# Editing a minibinder against a Kocuria DUF4913 domain-containing protein

Target sequence: MSDRETDQFRAPDNHPGQDEDEVWTSLVSWVETLIAGVESFDHEGNMHWCPQWWAHPEAVERFRGMHQQYLASAPNKDQPYGLFSSWWTDHFDRHAAVLFAQRGPFGECRDGHVEKPRLSTVSPPAGWST

Starting binder: SREERERERMNRRIAFFIAYYVHEKGEPFSEALEILDALKERGGLSEEDYEEILREMERLREELLRRAQ

This is the structural model for those sequences.
């Protein structure tokens, strides 16, 4: 009984169909705040970033996962750090090592967004056996 | 120095971690301040670090309010 009405966590705000734009808007706001407020540009060019990060599918999905884990980290007055250390070291720093790398999704966007070709696949012929 | 840059980066990370969470949860900014105060009491933050985190939290608050307009 008390567990349903405690301040353990927020109830989901998601409604089918109505929450898709809200989820996206929340993600965008979170990414903008994170990047602008926490990360600084590396003057030696060791960090690669694209202002149109949302046009890179890999970046979008990595940020979605990071955002969801961030919301689960739950700092509060009784545990003011919450899961602070693990979120930064296990989620943000690991994803950033890929995203900001020269060979990552943003590596060719130095002078503006460059859309990278996606990998393609070819279906096996009918009757191909293992 | 490298150590000073790492401390300032950590303070920005602490500020974001607490203040944006409280914002996303829909709670008043005073909740973020209460969490920071608890951190200082229990975590042993220097007065300088406390003040830097507080300034960064206030910067984040103003940015988030600006976007809401």
């Amino acid at each position: 009984m008390s567990d349903r009405e405690t301040d353990q966590f927020r109830a989901p705000d998601n409604h089918p169909g109505q929450d898709e734009d809200e989820v996206w808007t929340s993600l965008v706001s979170w990414v903008e705040t994170l990047i602008a407020g926490v990360e600084s540009f590396d003057h030696e060019g060791n960090m690669h970033w694209c202002p149109q990060w949302w046009a890179h599918p890999e970046a979008v999905e990595r940020f979605r996962g990071m955002h969801q884990q961030y919301l689960a980290s739950a700092p509060n007055k009784d545990q003011p750090y919450g899961l602070f250390s693990s979120w930064w070291t296990d989620h943000f720093d690991r994803h950033a090592a890929v995203l900001f790398a020269q060979r990552g999704p943003f590596g060719e966007c130095r002078d503006g967004h460059v859309e990278k070709p996606r990998l393609s696949t070819v279906s096996p012929p009918a009757g191909w056996s293992t | 120095s490298r150590e000073e840059r790492e401390r300032e980066r950590m303070n920005r990370r602490i500020a974001f971690f607490i203040a944006y969470y409280v914002h996303e949860k829909g709670e008043p900014f005073s909740e973020a301040l209460e969490i920071l105060d608890a951190l200082k009491e229990r975590g042993g933050l220097s007065e300088e670090d406390y003040e830097e985190i507080l300034r960064e939290m206030e910067r984040l608050r103003e940015e988030l309010l600006r976007r809401a307009q």

All structures and binding effects described here are computed, not measured.

## Step 1: Phe17 to Val, Ile18 to Tyr, Glu24 to Tyr

What happens when these binder residues in helix 1 change together? Phe17 packs against the target's Tyr70, Pro75 and Phe84, Ile18 grazes its Pro75 and Pro80, and Glu24 hydrogen-bonds to its Ser26.

The variant is predicted to bind far more weakly. No reliable binding arrangement emerges, and no single edit can be blamed.

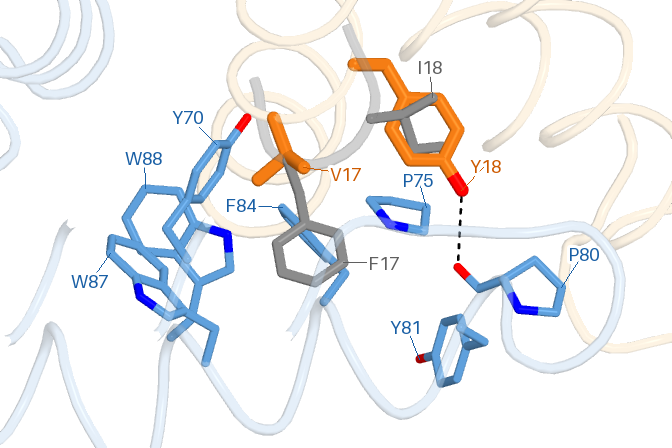
Phe17 to Val and Ile18 to Tyr near the target's Tyr70, Pro75 and Phe84, with old side chains gray, new ones orange and target residues blue. Dashes in these pictures mark polar contacts in a single prediction; the description keeps to bonds found in a majority of the models.

## Step 2: Glu24 to Asn, Glu31 to Asp, Glu56 to Asp

How do shorter side chains fare? The binder's Glu24 contacts the target's Ser26 and Leu71, Glu31 brushes its Lys77, and Glu56 makes no lasting contact.

Together the edits are expected to reduce affinity sharply. Asn24 loses the hydrogen bond, and neither aspartate holds the target. Shorter reach may contribute.

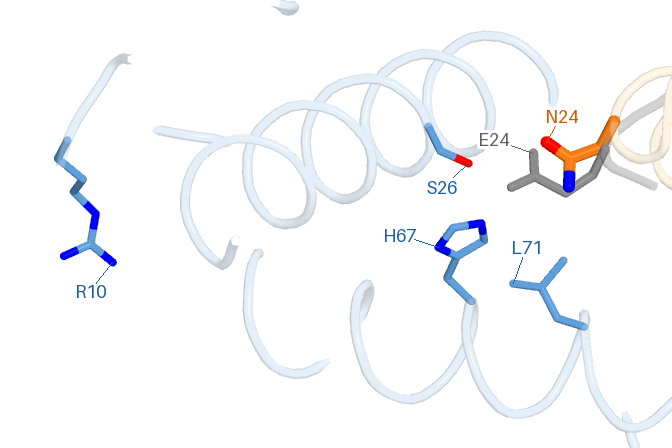
Glu24 to Asn beside the target's Ser26 and Leu71.

## Step 3: Tyr21 to Glu, Glu24 to Asp, Lys25 to Asn

What do edits late in helix 1 do? The binder's Tyr21 lies against the target's Tyr70, Leu71, Ala74 and Pro75, Glu24 bonds to its Ser26, and Lys25 has no stable partner.

This is a poorer predicted binder. Glu21 gives up the target's Leu71 and Pro75, and Asp24 misses its Ser26. A charge probably suits this nonpolar patch less than a ring, though the edits are not separated.

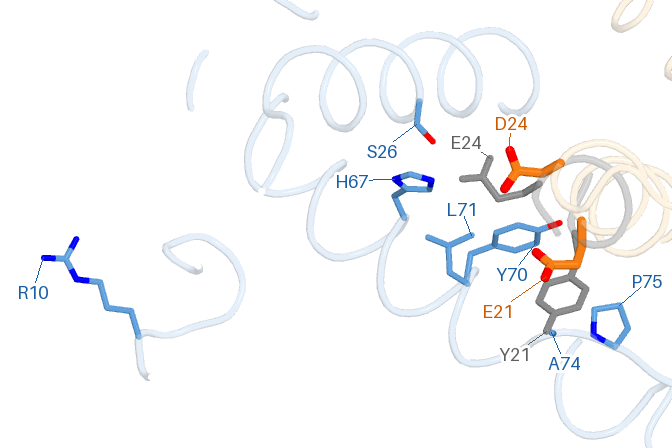
Tyr21 to Glu and Glu24 to Asp near the target's Ser26, Leu71 and Pro75.

## Step 4: Phe17 to Gly, Ile35 to Tyr, Glu63 to Leu

What follows from an edit in each binder helix? Phe17 rests on the target's Tyr70, Pro75 and Phe84, Ile35 meets its Asn76, Lys77 and Pro80, and Glu63 has no steady contact.

The combination is predicted to stabilize the complex and becomes the working design. The binder shifts: Gly17 keeps only a backbone hydrogen bond with the target's Tyr70, Tyr35 reaches its Pro75, and Leu63 grazes its Thr33. The binder's Ile18 now packs against the target's Tyr81. Removing the phenyl ring may allow this reseating, but the credit belongs to the set.

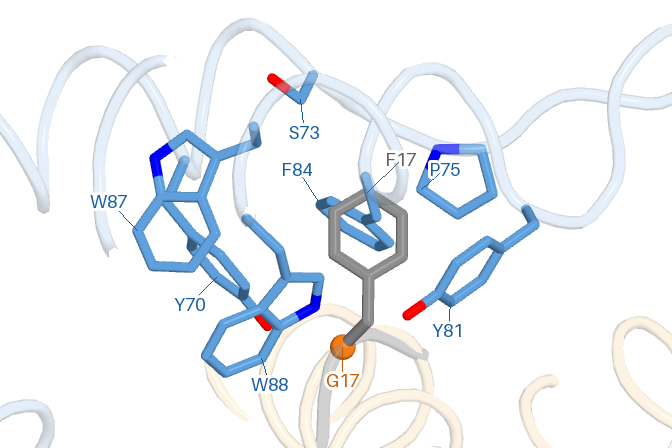
Phe17 to Gly among the target's Tyr70, Tyr81, Phe84 and Trp88.

## Step 5: Tyr35 to Ile

What if the binder's Tyr35, lying on the target's Pro75, Asn76 and Pro80, returns to isoleucine?

Affinity is expected to fall steeply. Ile35 touches the same residues, but the binder's Arg13 and Ile18 lose their hold on the target's Tyr81. Aromatic rings pack well against proline, so Tyr35 may steady the whole arrangement.

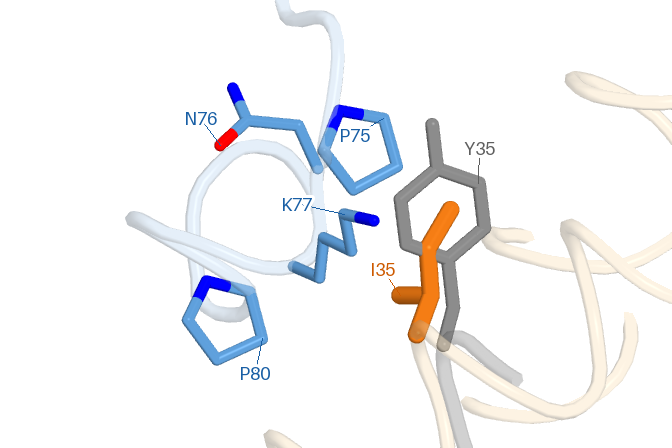
Tyr35 to Ile beside the target's Pro75, Asn76 and Pro80.

## Step 6: Tyr21 to Val

Can valine replace the binder's Tyr21, which covers the target's Tyr70, Ala74, Pro75 and Phe84?

The edit is predicted to destabilize the complex severely, leaving no dependable model of it. Valine is probably too small to span this patch.

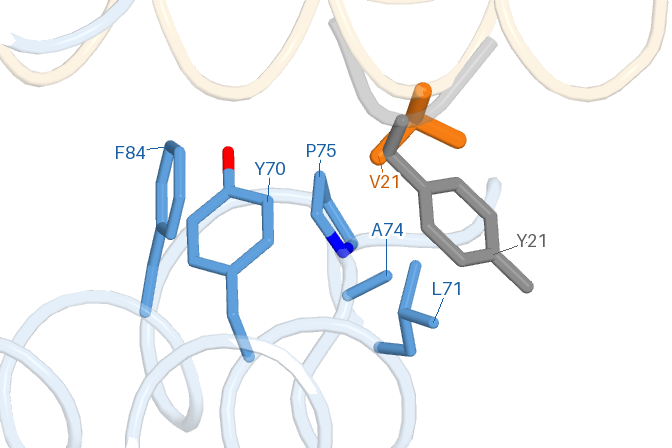
Tyr21 to Val near the target's Tyr70, Ala74, Pro75 and Phe84.

## Step 7: Arg13 to Gln

How does a neutral residue do here? The binder's Arg13 forms salt bridges with the target's Glu39 and Asp93 and leans on its Trp88.

The result is a much poorer predicted binder, with no trustworthy placement on the target. Glutamine likely lacks the charge and length this acidic spot calls for.

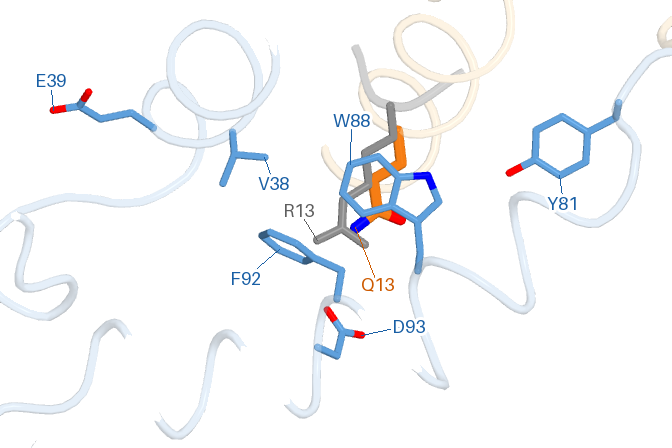
Arg13 to Gln near the target's Glu39, Trp88 and Asp93.

## Step 8: Arg67 to Lys

Does the kind of positive charge matter in helix 3? The binder's Arg67 touches the target's Glu32 and hydrogen-bonds to its Thr33.

Predicted affinity is essentially unchanged. Lys67 forms a salt bridge with that glutamate, perhaps offsetting the lost hydrogen bond. The working design keeps arginine.

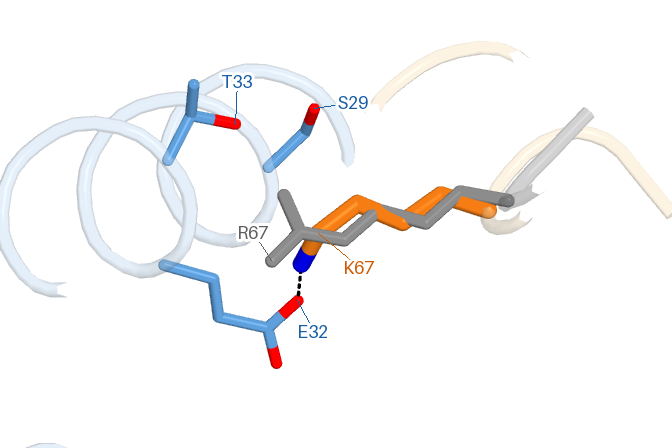
Arg67 to Lys beside the target's Glu32 and Thr33.

## Step 9: Leu60 to Ile

What does an isomer do in place of the binder's Leu60, which only skims the target's Thr33 and Gly37?

This variant is predicted to bind more tightly and is carried forward. Ile60 packs against both residues, while the binder's Leu63 gains the target's Ala36 and Arg67 forms a salt bridge with its Glu32. Branching nearer the backbone seems to fit this shallow helical surface.

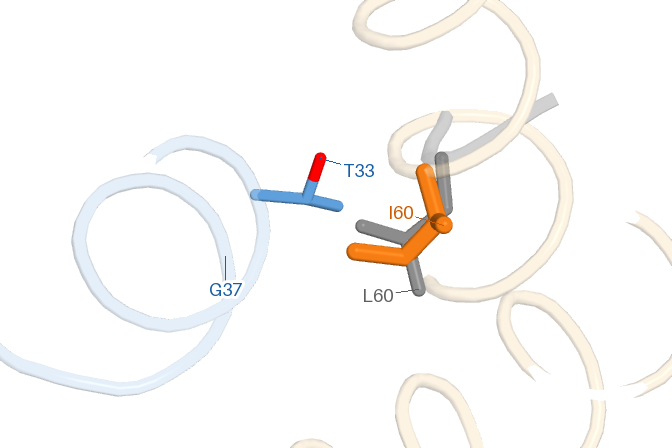
Leu60 to Ile against the target's Thr33 and Gly37.

## Step 10: Ile14 to Met, Tyr20 to Leu, Arg42 to Lys

How does the binder take swaps of broadly similar character? Ile14 touches the target's Tyr81, Tyr20 packs into its Trp30, Thr33 and Tyr70 while hydrogen-bonding to its Ser29 and Trp30 backbone, and Arg42 bonds to its Asp78 backbone.

A large drop in affinity is expected. The binder moves, Met14 loses contact, and neither Leu20 nor Lys42 keeps the hydrogen bonds. Any of these losses could contribute.

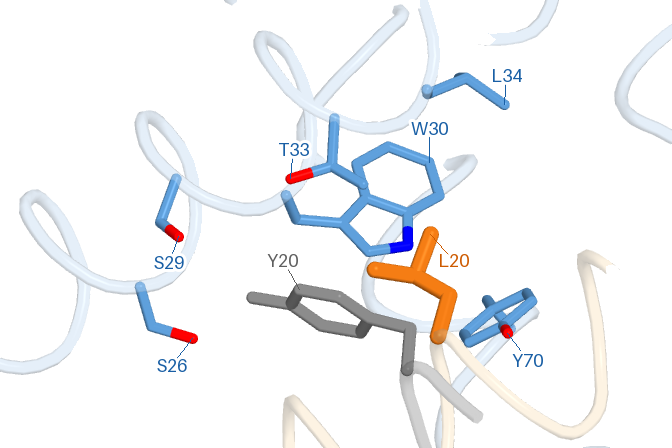
Tyr20 to Leu among the target's Ser29, Trp30, Thr33 and Tyr70.

## Step 11: Leu64 to Arg

Can a charged residue replace the binder's Leu64, which rests on the target's Thr33?

The complex is predicted to be strongly destabilized. Arg64 hardly meets the threonine, and contacts gained in helix 1 do not compensate. Nonpolar packing here probably helps seat helix 3.

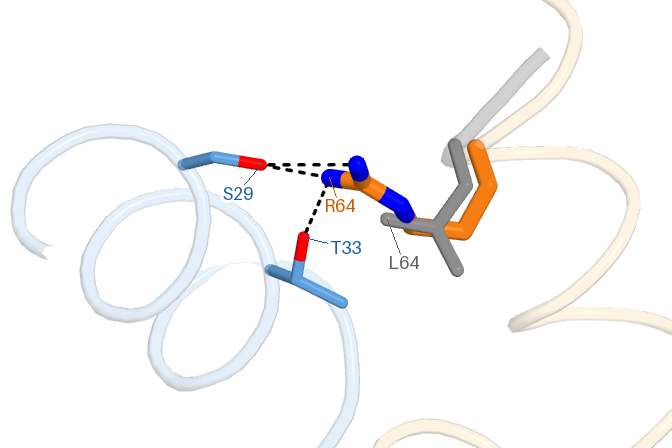
Leu64 to Arg near the target's Ser29 and Thr33.

## Step 12: Tyr35 to Ile

With Ile60 in place, what does this edit do? The binder's Tyr35 still lies on the target's Pro75, Asn76 and Pro80.

Again the variant is predicted to bind much more weakly. Ile35 keeps those neighbors, but the binder's Ile18 leaves the target's Tyr81 and Ile60 leaves its Thr33. The ring appears to support distant contacts.

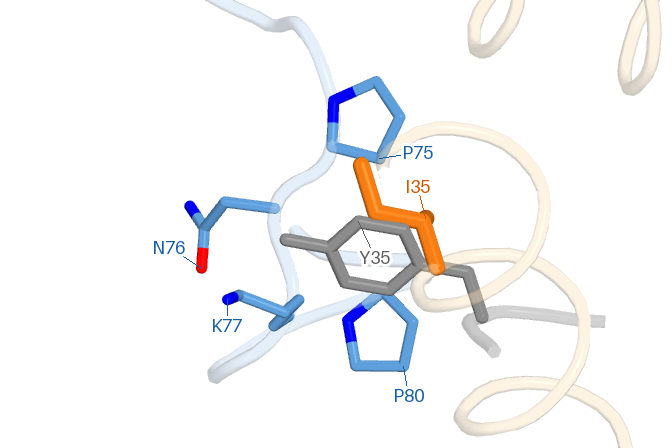
Tyr35 to Ile near the target's Pro75, Lys77 and Pro80.

## Step 13: Leu39 to Ile

How does isoleucine suit the site of the binder's Leu39, which packs against the target's Pro80 and Tyr81?

It makes a far poorer predicted binder. Ile39 touches the same residues, so contacts do not explain the drop. Its branching may sit badly in this part of helix 2.

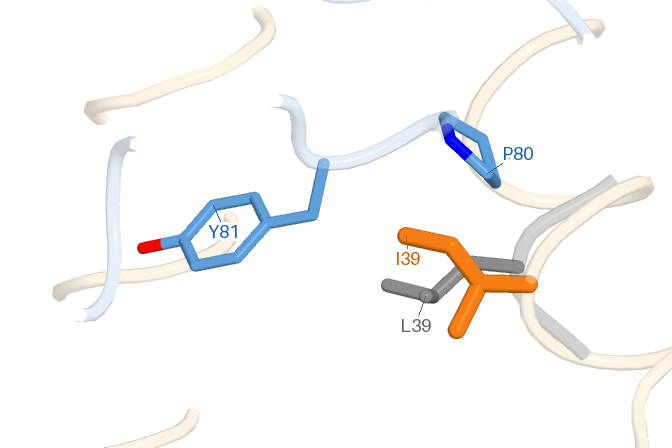
Leu39 to Ile beside the target's Pro80 and Tyr81.

## Step 14: Tyr21 to Trp

What does a larger ring do for the binder's Tyr21, now against the target's Ala74 and Pro75?

Predicted binding stays about level, and tyrosine remains. Trp21 keeps those contacts and the backbone hydrogen bond with the target's Tyr70, and adds its Leu71. Either broad ring seems able to cover the patch.

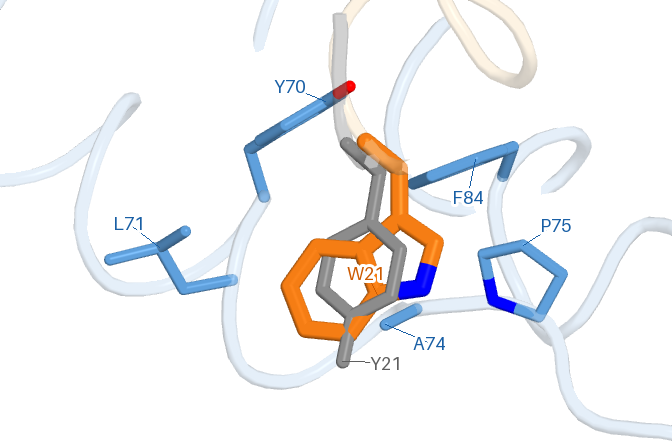
Tyr21 to Trp near the target's Leu71, Ala74 and Pro75.

## Step 15: Arg13 to Gln, Ile18 to Val, Tyr20 to Leu

What comes of trimming the binder's helix 1? Arg13 pairs with the target's Asp93, Ile18 touches its Tyr81, and Tyr20 bonds to its Ser29 and Trp30.

These edits are expected to reduce affinity greatly, and no credible bound structure results. Gln13 alone had that effect in step 7, so little can be inferred about the others.

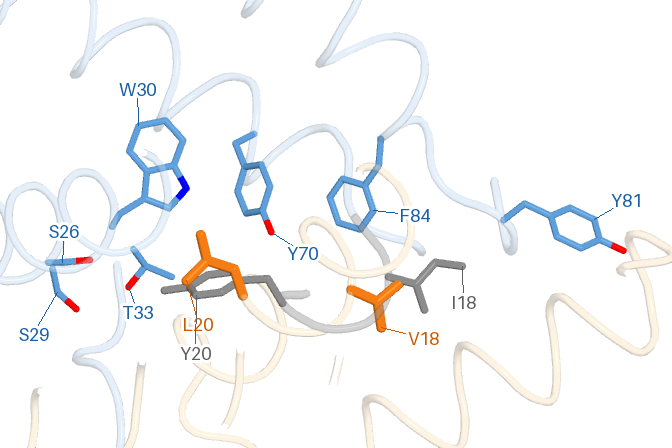
Tyr20 to Leu and Ile18 to Val near the target's Ser29, Trp30 and Tyr81.

## Step 16: Gly17 to Ser

What happens when the binder's Gly17, with only its backbone bond to the target's Tyr70, gains a side chain?

The edit is predicted to enhance affinity and joins the working design. Ser17 keeps that bond, hydrogen-bonds to the target's Tyr81 and Trp88, and packs against its Tyr81 and Phe84. A small hydroxyl group probably satisfies the polar atoms of these rings without crowding them.

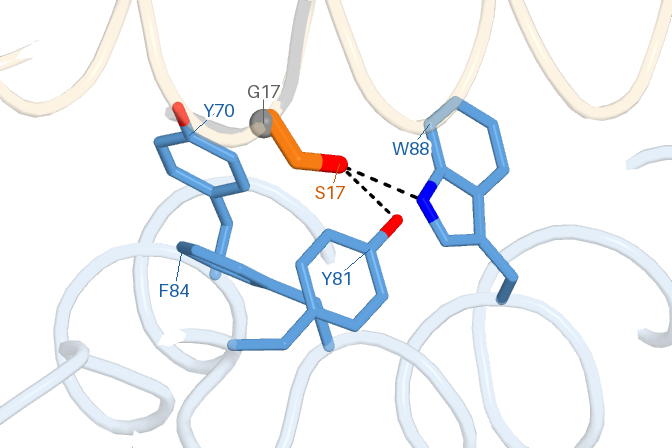
Gly17 to Ser among the target's Tyr70, Tyr81, Phe84 and Trp88.

## Step 17: Leu39 to Gln

Can a polar residue stand in for the binder's Leu39 against the target's Tyr81?

The variant is predicted to bind more weakly, so leucine stays. Gln39 still touches the ring. Given the isoleucine result, both leucine's shape and its nonpolar surface may matter.

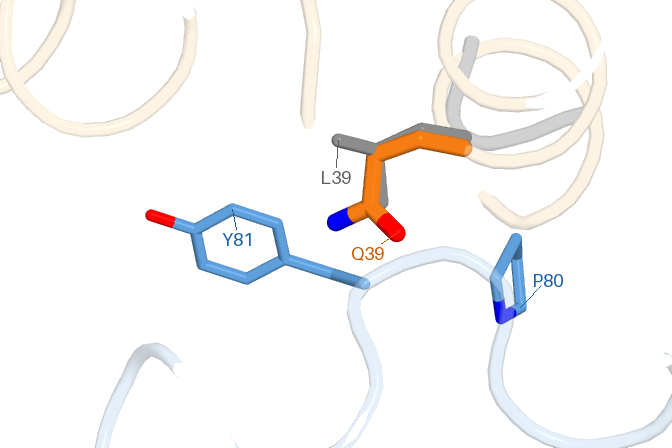
Leu39 to Gln near the target's Pro80 and Tyr81.

## The resulting design

The best design comes from step 16 and differs from the start by Ser17, Tyr35, Ile60 and Leu63. It is a far better predicted binder, with a confidently modelled interface.

Final binder: SREERERERMNRRIAFSIAYYVHEKGEPFSEALEYLDALKERGGLSEEDYEEILREMERIRELLLRRAQ

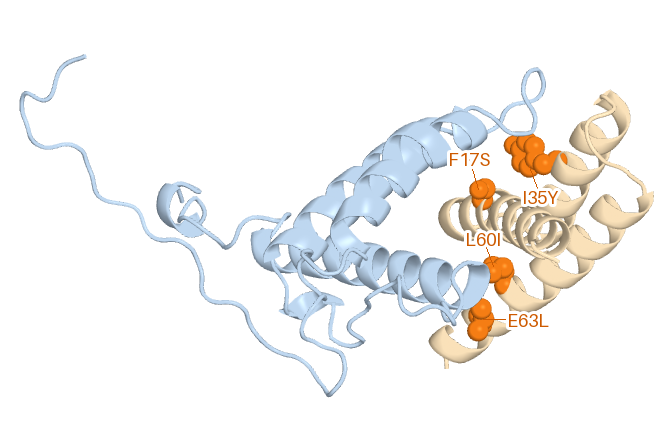
The final complex, with the target pale blue, the binder pale orange and side chains that differ from the start shown as orange spheres.

## What this target wants

In binder helix 1, the predictions favor Arg13 facing the target's Asp93 and Trp88, a small hydroxyl side chain at 17 among its aromatic rings, and tyrosine or tryptophan at 21 over its Ala74 and Pro75. The binder's Phe16 and Tyr20 also pack broadly around the target's Trp30, Thr33 and Tyr70, though neither was edited alone.

In helix 2, they favor Tyr35 against the target's Pro75 and Pro80, and Leu39 against its Tyr81. In helix 3, they favor nonpolar Ile60 and Leu64 on the target's Thr33, with either arginine or lysine at 67 near its Glu32.

The binder substitutions they argue against are glutamine at 13, valine at 21, isoleucine at 35, isoleucine or glutamine at 39, and arginine at 64. Shortening the binder's Glu24 or replacing Tyr20 with leucine also deserves caution, although that evidence comes only from combined edits.